Designing a nanobody against a Lactococcus LysR-type protein

The target is an HTH lysR-type domain-containing protein from Lactococcus, or possibly one domain of it.

Target sequence: MFALLETFIAVFETKSFTRAASQCFISQPTATVRIKKLEEELKVQLFSRGQHQEVIPTESAHLLYPKALKTLNDWNELQFSFKKSDA

Starting nanobody: QVQLVESGGGSVQAGGSLRLSCAASGNTSSLYRMGWFRQGPGKEREGVASIRTRIGITYYTDSVKGRFTISQDNAKNTIYLQMNSLKPEDTAMYFCAGTTNLKGLDVYGRGVDYWGRGTQVTVSS

The predicted pose of the binder on its target:
């Protein structure tokens, strides 16, 4: 699940599956598969193609983006609280 | 401006371990991503591992996955690279990198705003 959200965030921010894959240190086909799997799990479309094959986030993607960031940030902070209890 | 200073490099036998550190100073709150790159003899610089500093997401190239771990200590503005099970092909100059751009710092080093001077890692067979 987190790998899917991480890939989603990269595609949303870069508007490019190729650039997102590079940022995630994965192949472009892997990035595409992850987005399709996320769309299947959420039962929504997150990206469409525009007039010049540009990657366009859908309304659902705009809704998901801030929630995905918060989810990953809260997870990171939770892990951090167990590691920084001595500080 | 941000300055990045690497440390922890050295020589080690194959199978050994090293831990690299990269201390960031200056306007470090502007950094969104940091990472480690390496350049071996006669090779191009390549990405090794990276981290989104605010949310802790990490990425690894396949050749180091499972052997290397990137981590951070935000209180010290420092990232680390724990390198285990080292191989001779890991021999390279290792560079710390940072970016103020959410879209920057990919596996090819695009969108990097700050580079460290590098620290040498040598793994002998």
């Amino acid at each position: 699940m987190f790998a899917l959200l991480e890939t989603f965030i990269a595609v949303f921010e870069t508007k490019s599956f190729t650039r997102a894959a590079s940022q995630c240190f994965i192949s472009q086909p892997t990035a595409t598969v992850r987005i399709k799997k996320l769309e299947e799990e959420l039962k929504v479309q997150l990206f469409s193609r525009g007039q010049h094959q540009e990657v366009i986030p859908t309304e659902s993607a705009h809704l998901l983006y801030p929630k995905a960031l918060k989810t990953l940030n809260d997870w990171n902070e939770l892990q951090f609280s167990f590691k920084k209890s001595d500080a | 401006q941000v300055q990045l200073v690497e440390s922890g490099g050295g020589s080690v036998q194959a199978g050994g371990s090293l831990r690299l550190s990269c201390a960031a100073s200056g306007n470090t709150s502007s950094l969104y991503r940091m990472g480690w790159f390496r350049q071996g003899p006669g090779k191009e610089r390549e990405g090794v591992a990276s981290i989104r500093t605010r949310i802790g997401i990490t990425y690894y190239t396949d050749s180091v996955k499972g052997r290397f771990t990137i981590s951070q200590d935000n209180a010290k503005n420092t990232i680390y690279l724990q390198m285990n099970s080292l191989k001779p092909e890991d021999t390279a100059m290792y560079f710390c990198a940072g970016t103020t751009n959410l879209k920057g710092l990919d596996v090819y080093g695009r969108g990097v705003d700050y580079w460290g001077r590098g620290t040498q890692v040598t793994v002998s067979s």

The site is mostly helical. The target offers charged side chains (E6, E13, R19), polar ones (S22, Q23, N73) and hydrophobic ones (L72 and, in a loop, F25). All structures here are predicted, and the binding outcomes are computed from them rather than measured.

Numbering runs sequentially along each chain, not by an antibody scheme. Edits are always in the binder, and each mutant is compared with the baseline, the best design so far.

Problem: I57V changes a CDR2 residue resting on target E6 and L72, and L102K changes a CDR3 residue grazing target E13 and Q23. Is the target predicted to be held more firmly?

Solution: Yes, and both edits enter the baseline. V57 keeps its contacts, while K102 also brushes target Y65. Lysine may suit the nearby acid, but this pair does not separate the two effects.

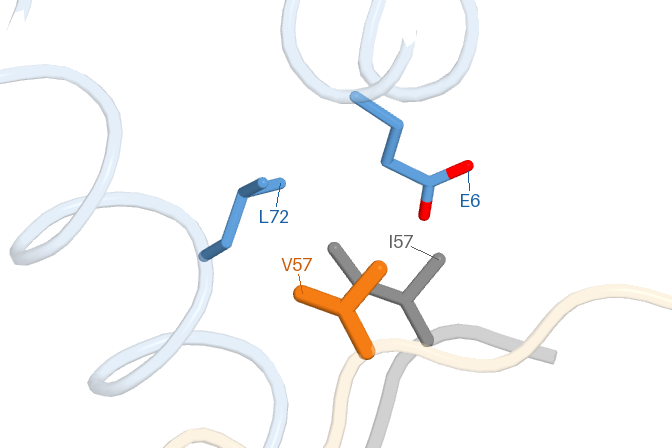
I57V beside target E6 and L72, with the old side chain gray, the new one orange and target residues blue. In every panel, a dashed line is a polar contact in that particular model; the text follows the consensus of the predictions, so the two can differ.

Problem: L105I alters a CDR3 leucine that only brushes target Q23. Would discarding this mutant mean missing a better binder?

Solution: No, predicted binding falls sharply, and no reliable pose emerges. So light a contact does not explain the loss.

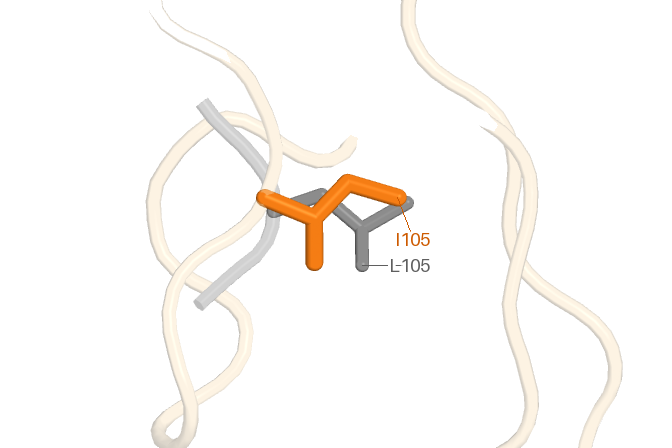
L105I, with no target residue close enough to draw.

Problem: Consider R33K with R54V. In CDR1, R33 forms a salt bridge with target E13 and a hydrogen bond to target Q23; in CDR2, R54 grazes target N73. Do the edits raise, lower or preserve predicted binding?

Solution: They raise it, and both are kept. K33 loses the bridge but retains the hydrogen bond, the V54 backbone bonds to target N76, and binder N74 meets target F80. The wider footprint may explain the gain.

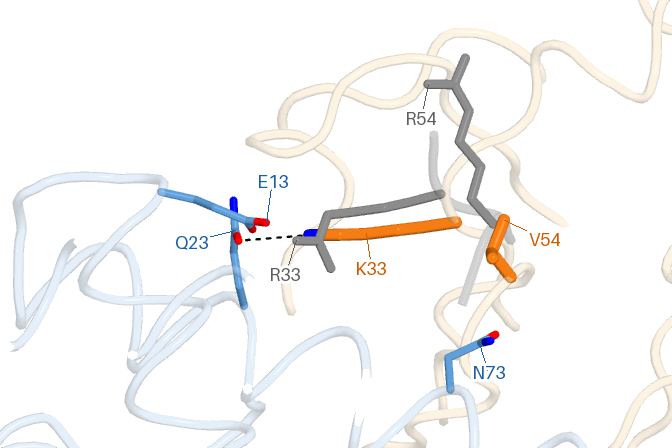
R33K and R54V with target E13, Q23 and N73.

Problem: R52N replaces a CDR2 arginine salt-bridged to target E13, and K102Q replaces the CDR3 lysine now lying against that glutamate. Does the modelled grip tighten?

Solution: No, it loosens greatly. Q102 still touches target E13, but N52 has no stable contact, and binder V57 leaves target L72. Removing two positive charges near an acid is a plausible cause.

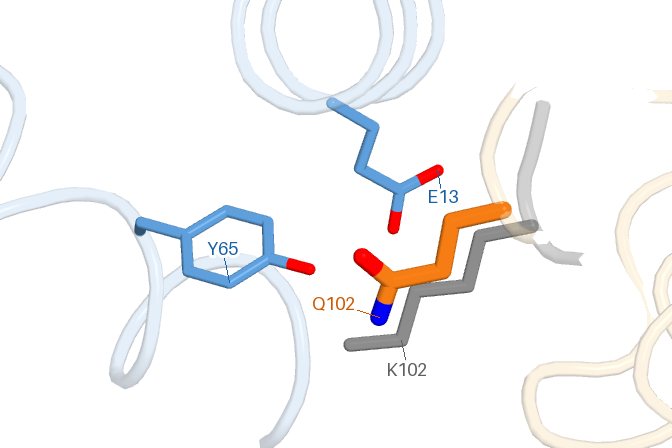
K102Q with target E13 and Y65.

Problem: K102L restores the original leucine where CDR3 rests against target E13. Would skipping it overlook an improvement?

Solution: No, computed binding is much weaker. L102 only skims target E13 and Q23, and binder Y59 loses contact with target E6. This isolates the value of K102, which probably comes from its charge and reach.

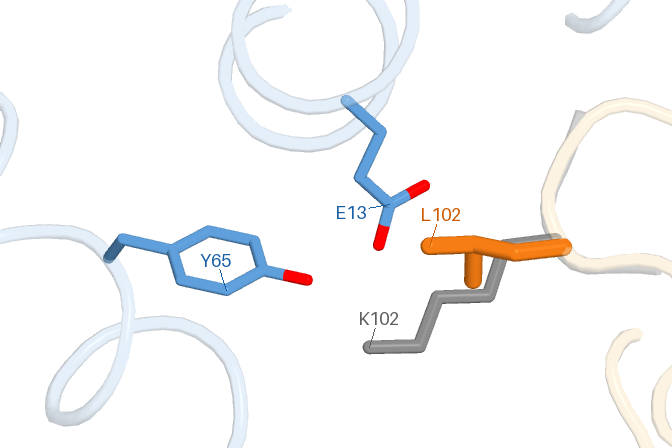
K102L with target E13 and Y65.

Problem: Consider Y59H, at a CDR2 tyrosine lying against target E6, C24 and F25. Does predicted binding rise, fall or hold?

Solution: It rises, and H59 joins the baseline. Histidine keeps target C24 and F25 while releasing E6, so the smaller ring may fit more comfortably.

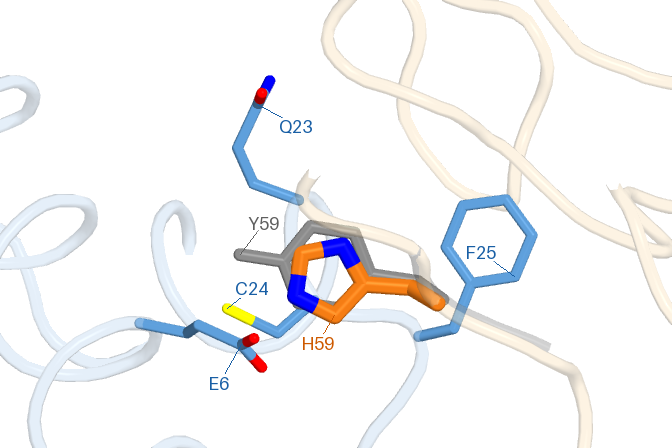
Y59H with target E6, Q23, C24 and F25.

Problem: R52L changes the CDR2 partner of target E13, and G104D changes a CDR3 glycine grazing target Q23. Is firmer binding expected?

Solution: No, far weaker binding is predicted, with no dependable pose. Losing the salt bridge or adding an acid to the loop could each be responsible.

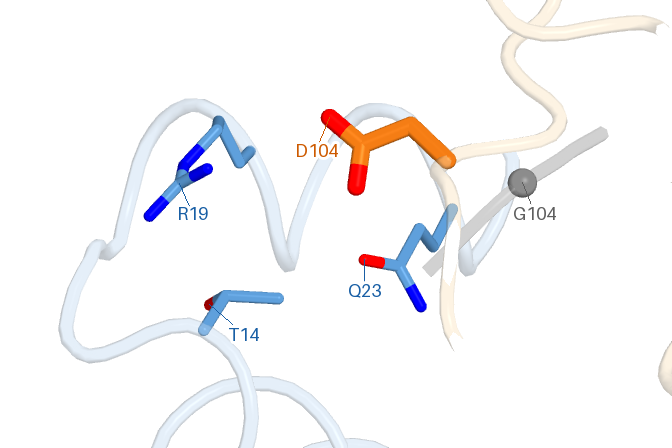
G104D with target T14, R19 and Q23.

Problem: K33G removes the CDR1 side chain that hydrogen-bonds to target Q23. Would leaving it out forfeit a better binder?

Solution: No, predicted binding declines. G33 makes no lasting contact, binder K102 leaves target E13, and binder K103 trades its bond with target Q23 for one to the E13 backbone. K33 may help organize this cluster.

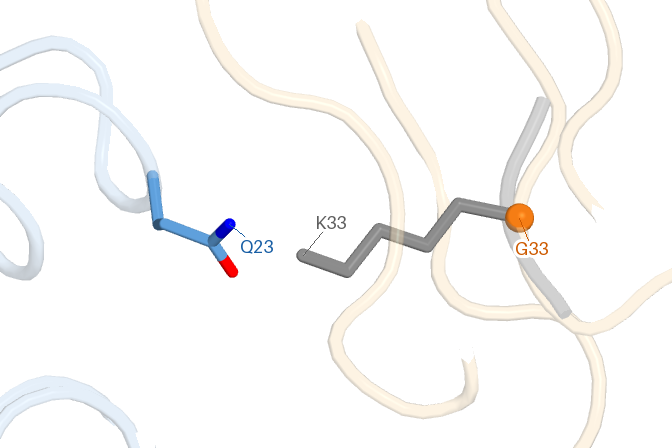
K33G with target Q23.

Problem: Take R52T in CDR2 and L105N in CDR3, where the old residues bridge to target E13 and brush target Q23, respectively. Does binding strengthen, weaken or stay level?

Solution: It is predicted to weaken greatly, leaving no trustworthy pose. Threonine cannot form the salt bridge, although either edit may contribute.

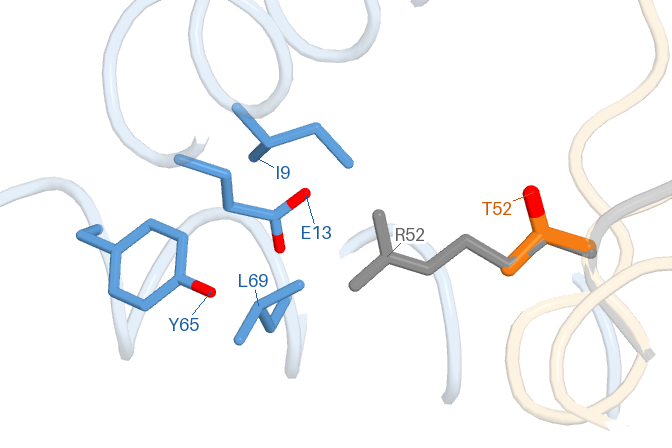
R52T laid onto the earlier design's pose, with target I9, E13, Y65 and L69.

Problem: V57Y changes the CDR2 valine against target E6 and L72. V107D changes a CDR3 valine that touches target S22 and F25 and shares a backbone hydrogen bond with that serine. Is the target held more firmly?

Solution: No, much less firmly in the prediction, and the pose is uncertain. Tyrosine may crowd its patch, or aspartate may sit poorly against a hydrophobic ring.

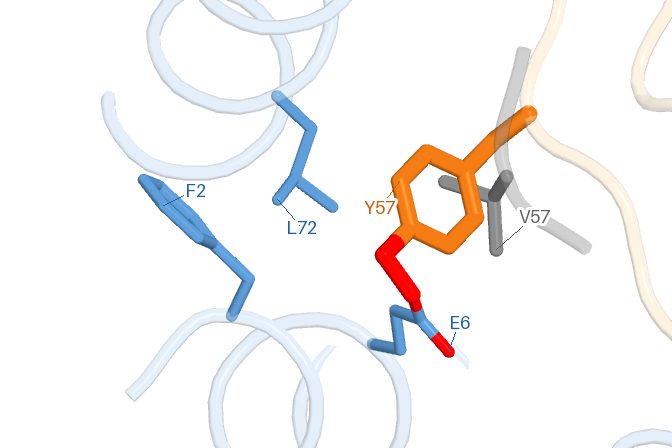
V57Y with target F2, E6 and L72.

Problem: I55T alters a CDR2 isoleucine nestled against target L72 and N73. Would dropping it sacrifice a gain?

Solution: No, modelled binding falls steeply. T55 keeps target L72 but loses N73, suggesting that this spot needs a larger, less polar side chain.

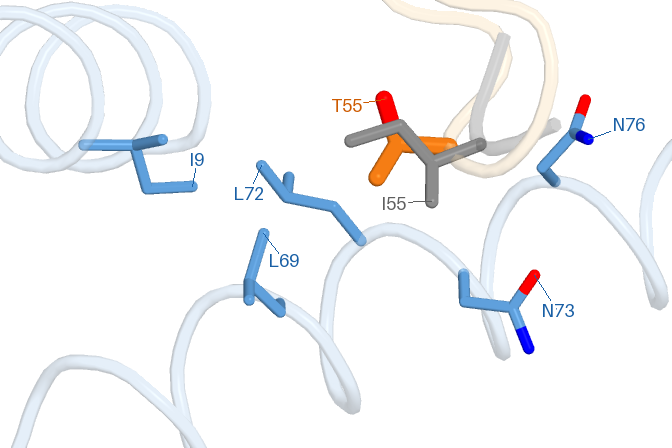
I55T with target I9, L69, L72, N73 and N76.

Problem: Consider R52E, at the CDR2 salt bridge to target E13. Does it raise, lower or preserve predicted binding?

Solution: It lowers it greatly, and no convincing pose remains. The edit probably turns attraction into repulsion between two acids.

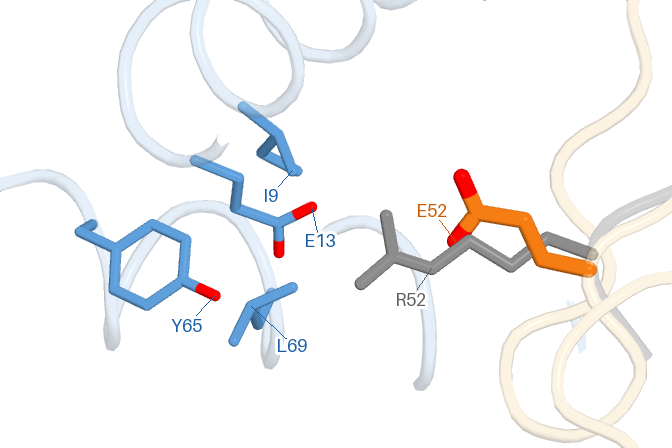
R52E with target I9, E13, Y65 and L69.

Problem: L105T replaces the CDR3 leucine that skims target Q23. Is a firmer complex predicted?

Solution: No, a far weaker one, without a settled pose. Contacts offer little explanation, but the losses with isoleucine and threonine alone suggest that leucine supports the loop's shape.

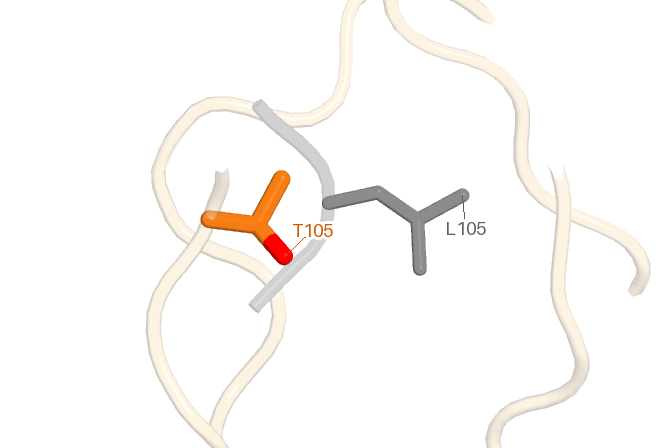
L105T, with no target residue near enough to show.

Problem: R52I puts isoleucine where CDR2 pairs with target E13. Would setting it aside mean missing a better binder?

Solution: No, computed binding drops heavily. I52 finds no steady partner, and binder N74 leaves target F80. Hydrophobic bulk apparently cannot replace the salt bridge.

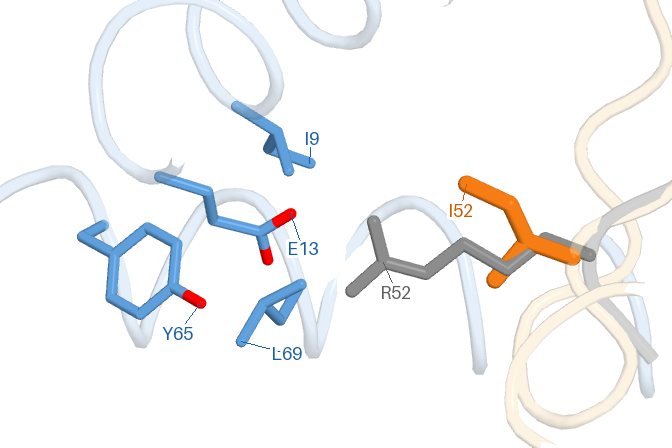
R52I with target I9, E13, Y65 and L69.

Problem: Consider K103R in CDR3. The lysine sits near the like charge of target R19, and its backbone bonds to target Q23. Does predicted binding rise, fall or hold?

Solution: It holds about level, so the baseline stays. R103 keeps that bond and adds hydrogen bonds with target E13 and R19, showing that extra contacts need not improve the prediction.

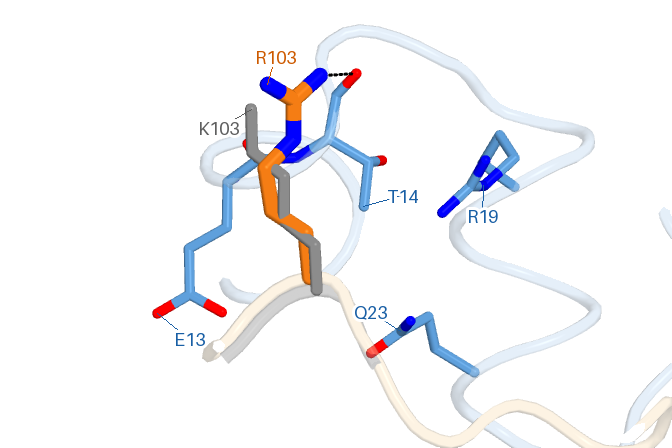
K103R with target E13, T14, R19 and Q23.

Problem: R52K and G56T both alter CDR2, where the arginine bridges to target E13 and the glycine grazes target N76. Does the modelled hold become firmer?

Solution: No, it becomes much weaker. The T56 backbone bonds to target N76, but K52 has no stable contact. Arginine's reach and branched tip may matter beyond charge, though G56T could share the blame.

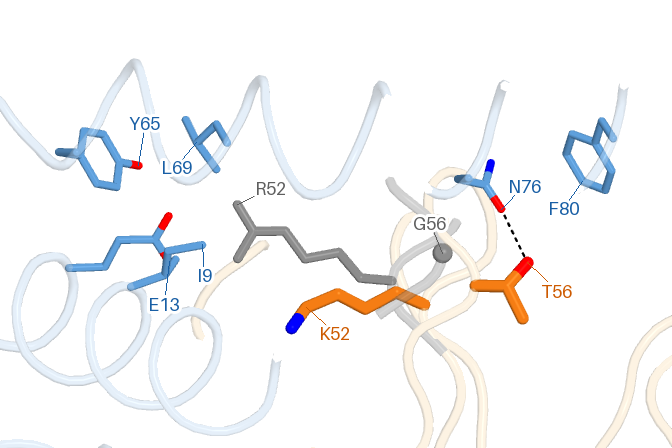
R52K and G56T with target I9, E13, Y65, L69, N76 and F80.

Problem: Y32E changes a CDR1 tyrosine in faint contact with target E13. Would omitting it mean missing a better binder?

Solution: Yes, it is predicted to bind better and becomes the baseline. E32 has no persistent target contact, so the contacts leave this gain unexplained.

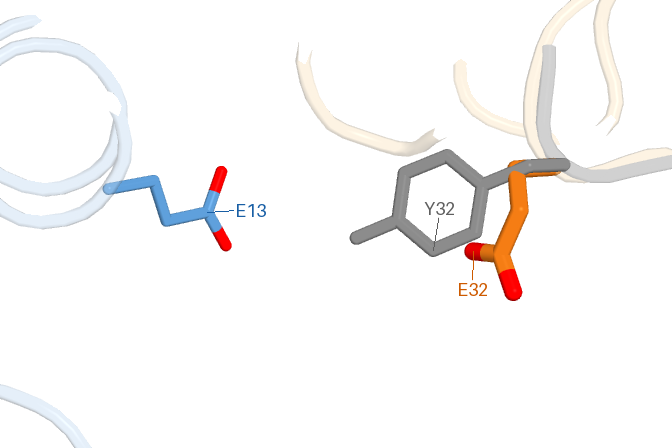
Y32E with target E13.

Problem: Take H59T in CDR2. The histidine rests on target C24 and F25 and now hydrogen-bonds to the C24 backbone. Is predicted binding raised, lowered or preserved?

Solution: It is greatly lowered. T59 touches both residues but lacks the hydrogen bond, and binder S50 loses target F25. A compact ring that can hydrogen-bond seems to suit this spot.

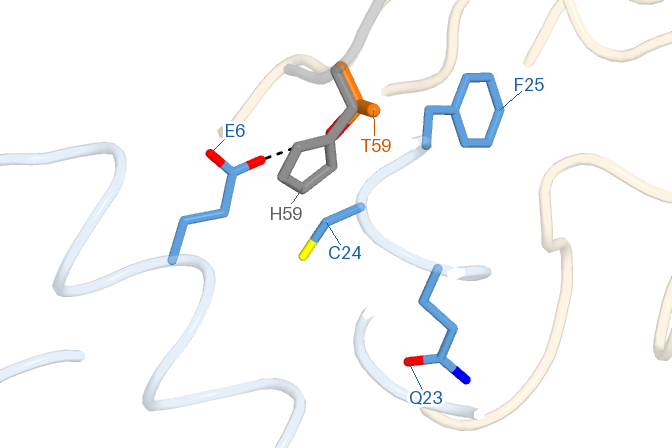
H59T with target E6, Q23, C24 and F25.

Problem: G56R changes the CDR2 glycine grazing target N76. K103D changes the CDR3 lysine that touches target E13 and bonds through its backbone to target Q23. Is the target bound more firmly?

Solution: No, predicted binding weakens, although R56 reaches target N76 and F80. D103 keeps the backbone bond and trades target E13 for contact with T14 and a salt bridge with R19. Losing glycine's flexibility or lysine's charge may outweigh these additions.

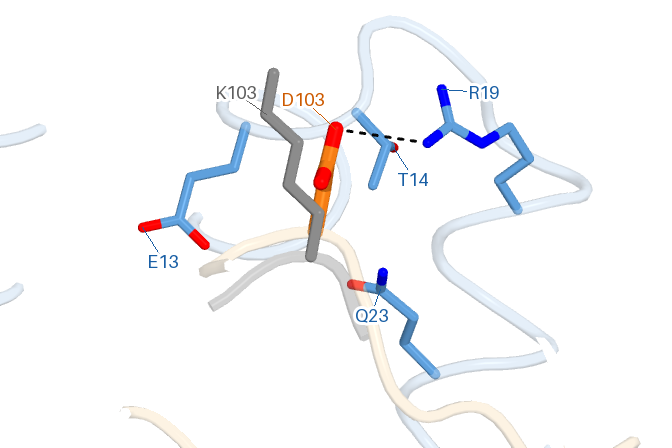
K103D with target E13, T14, R19 and Q23.

The best design carries Y32E, R33K, R54V, I57V, Y59H and L102K. It has a confidently modelled interface and is predicted to bind far better than the start.

Final sequence: QVQLVESGGGSVQAGGSLRLSCAASGNTSSLEKMGWFRQGPGKEREGVASIRTVIGVTHYTDSVKGRFTISQDNAKNTIYLQMNSLKPEDTAMYFCAGTTNKKGLDVYGRGVDYWGRGTQVTVSS

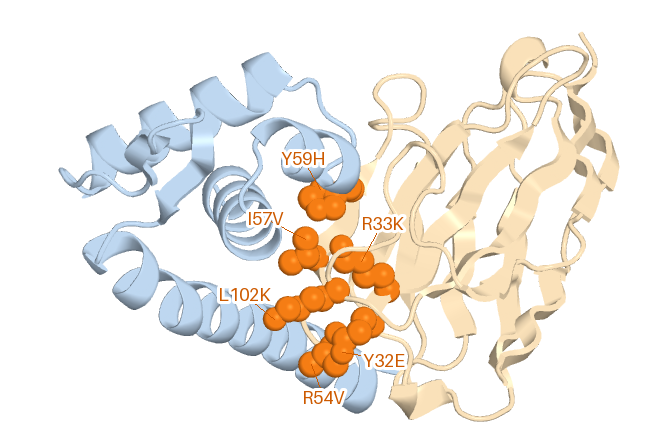
The final complex, with the target pale blue, the binder pale orange and side chains that differ from the start as orange spheres.

The predictions favor positive side chains around target E13, above all binder R52 for the salt bridge, supported by K102 and either lysine or arginine at 103. They also favor binder K33 over glycine near target Q23, hydrophobic I55 and compact V57 against target L72, and H59 against target C24 and F25.

In the final model, binder V107 lies against target S22 and F25, with D106, Y108 and R110 also meeting that serine. The binder's V54 backbone bonds to target N76, while framework Q72 and N74 touch target F80. None of these positions is tested alone.

The predictions argue against replacing binder R52, putting threonine at 55 or 59, or returning 102 to leucine. They also favor binder L105 and E32 despite little or no target contact, so avoid assuming that a residue at the edge of the interface is free to change.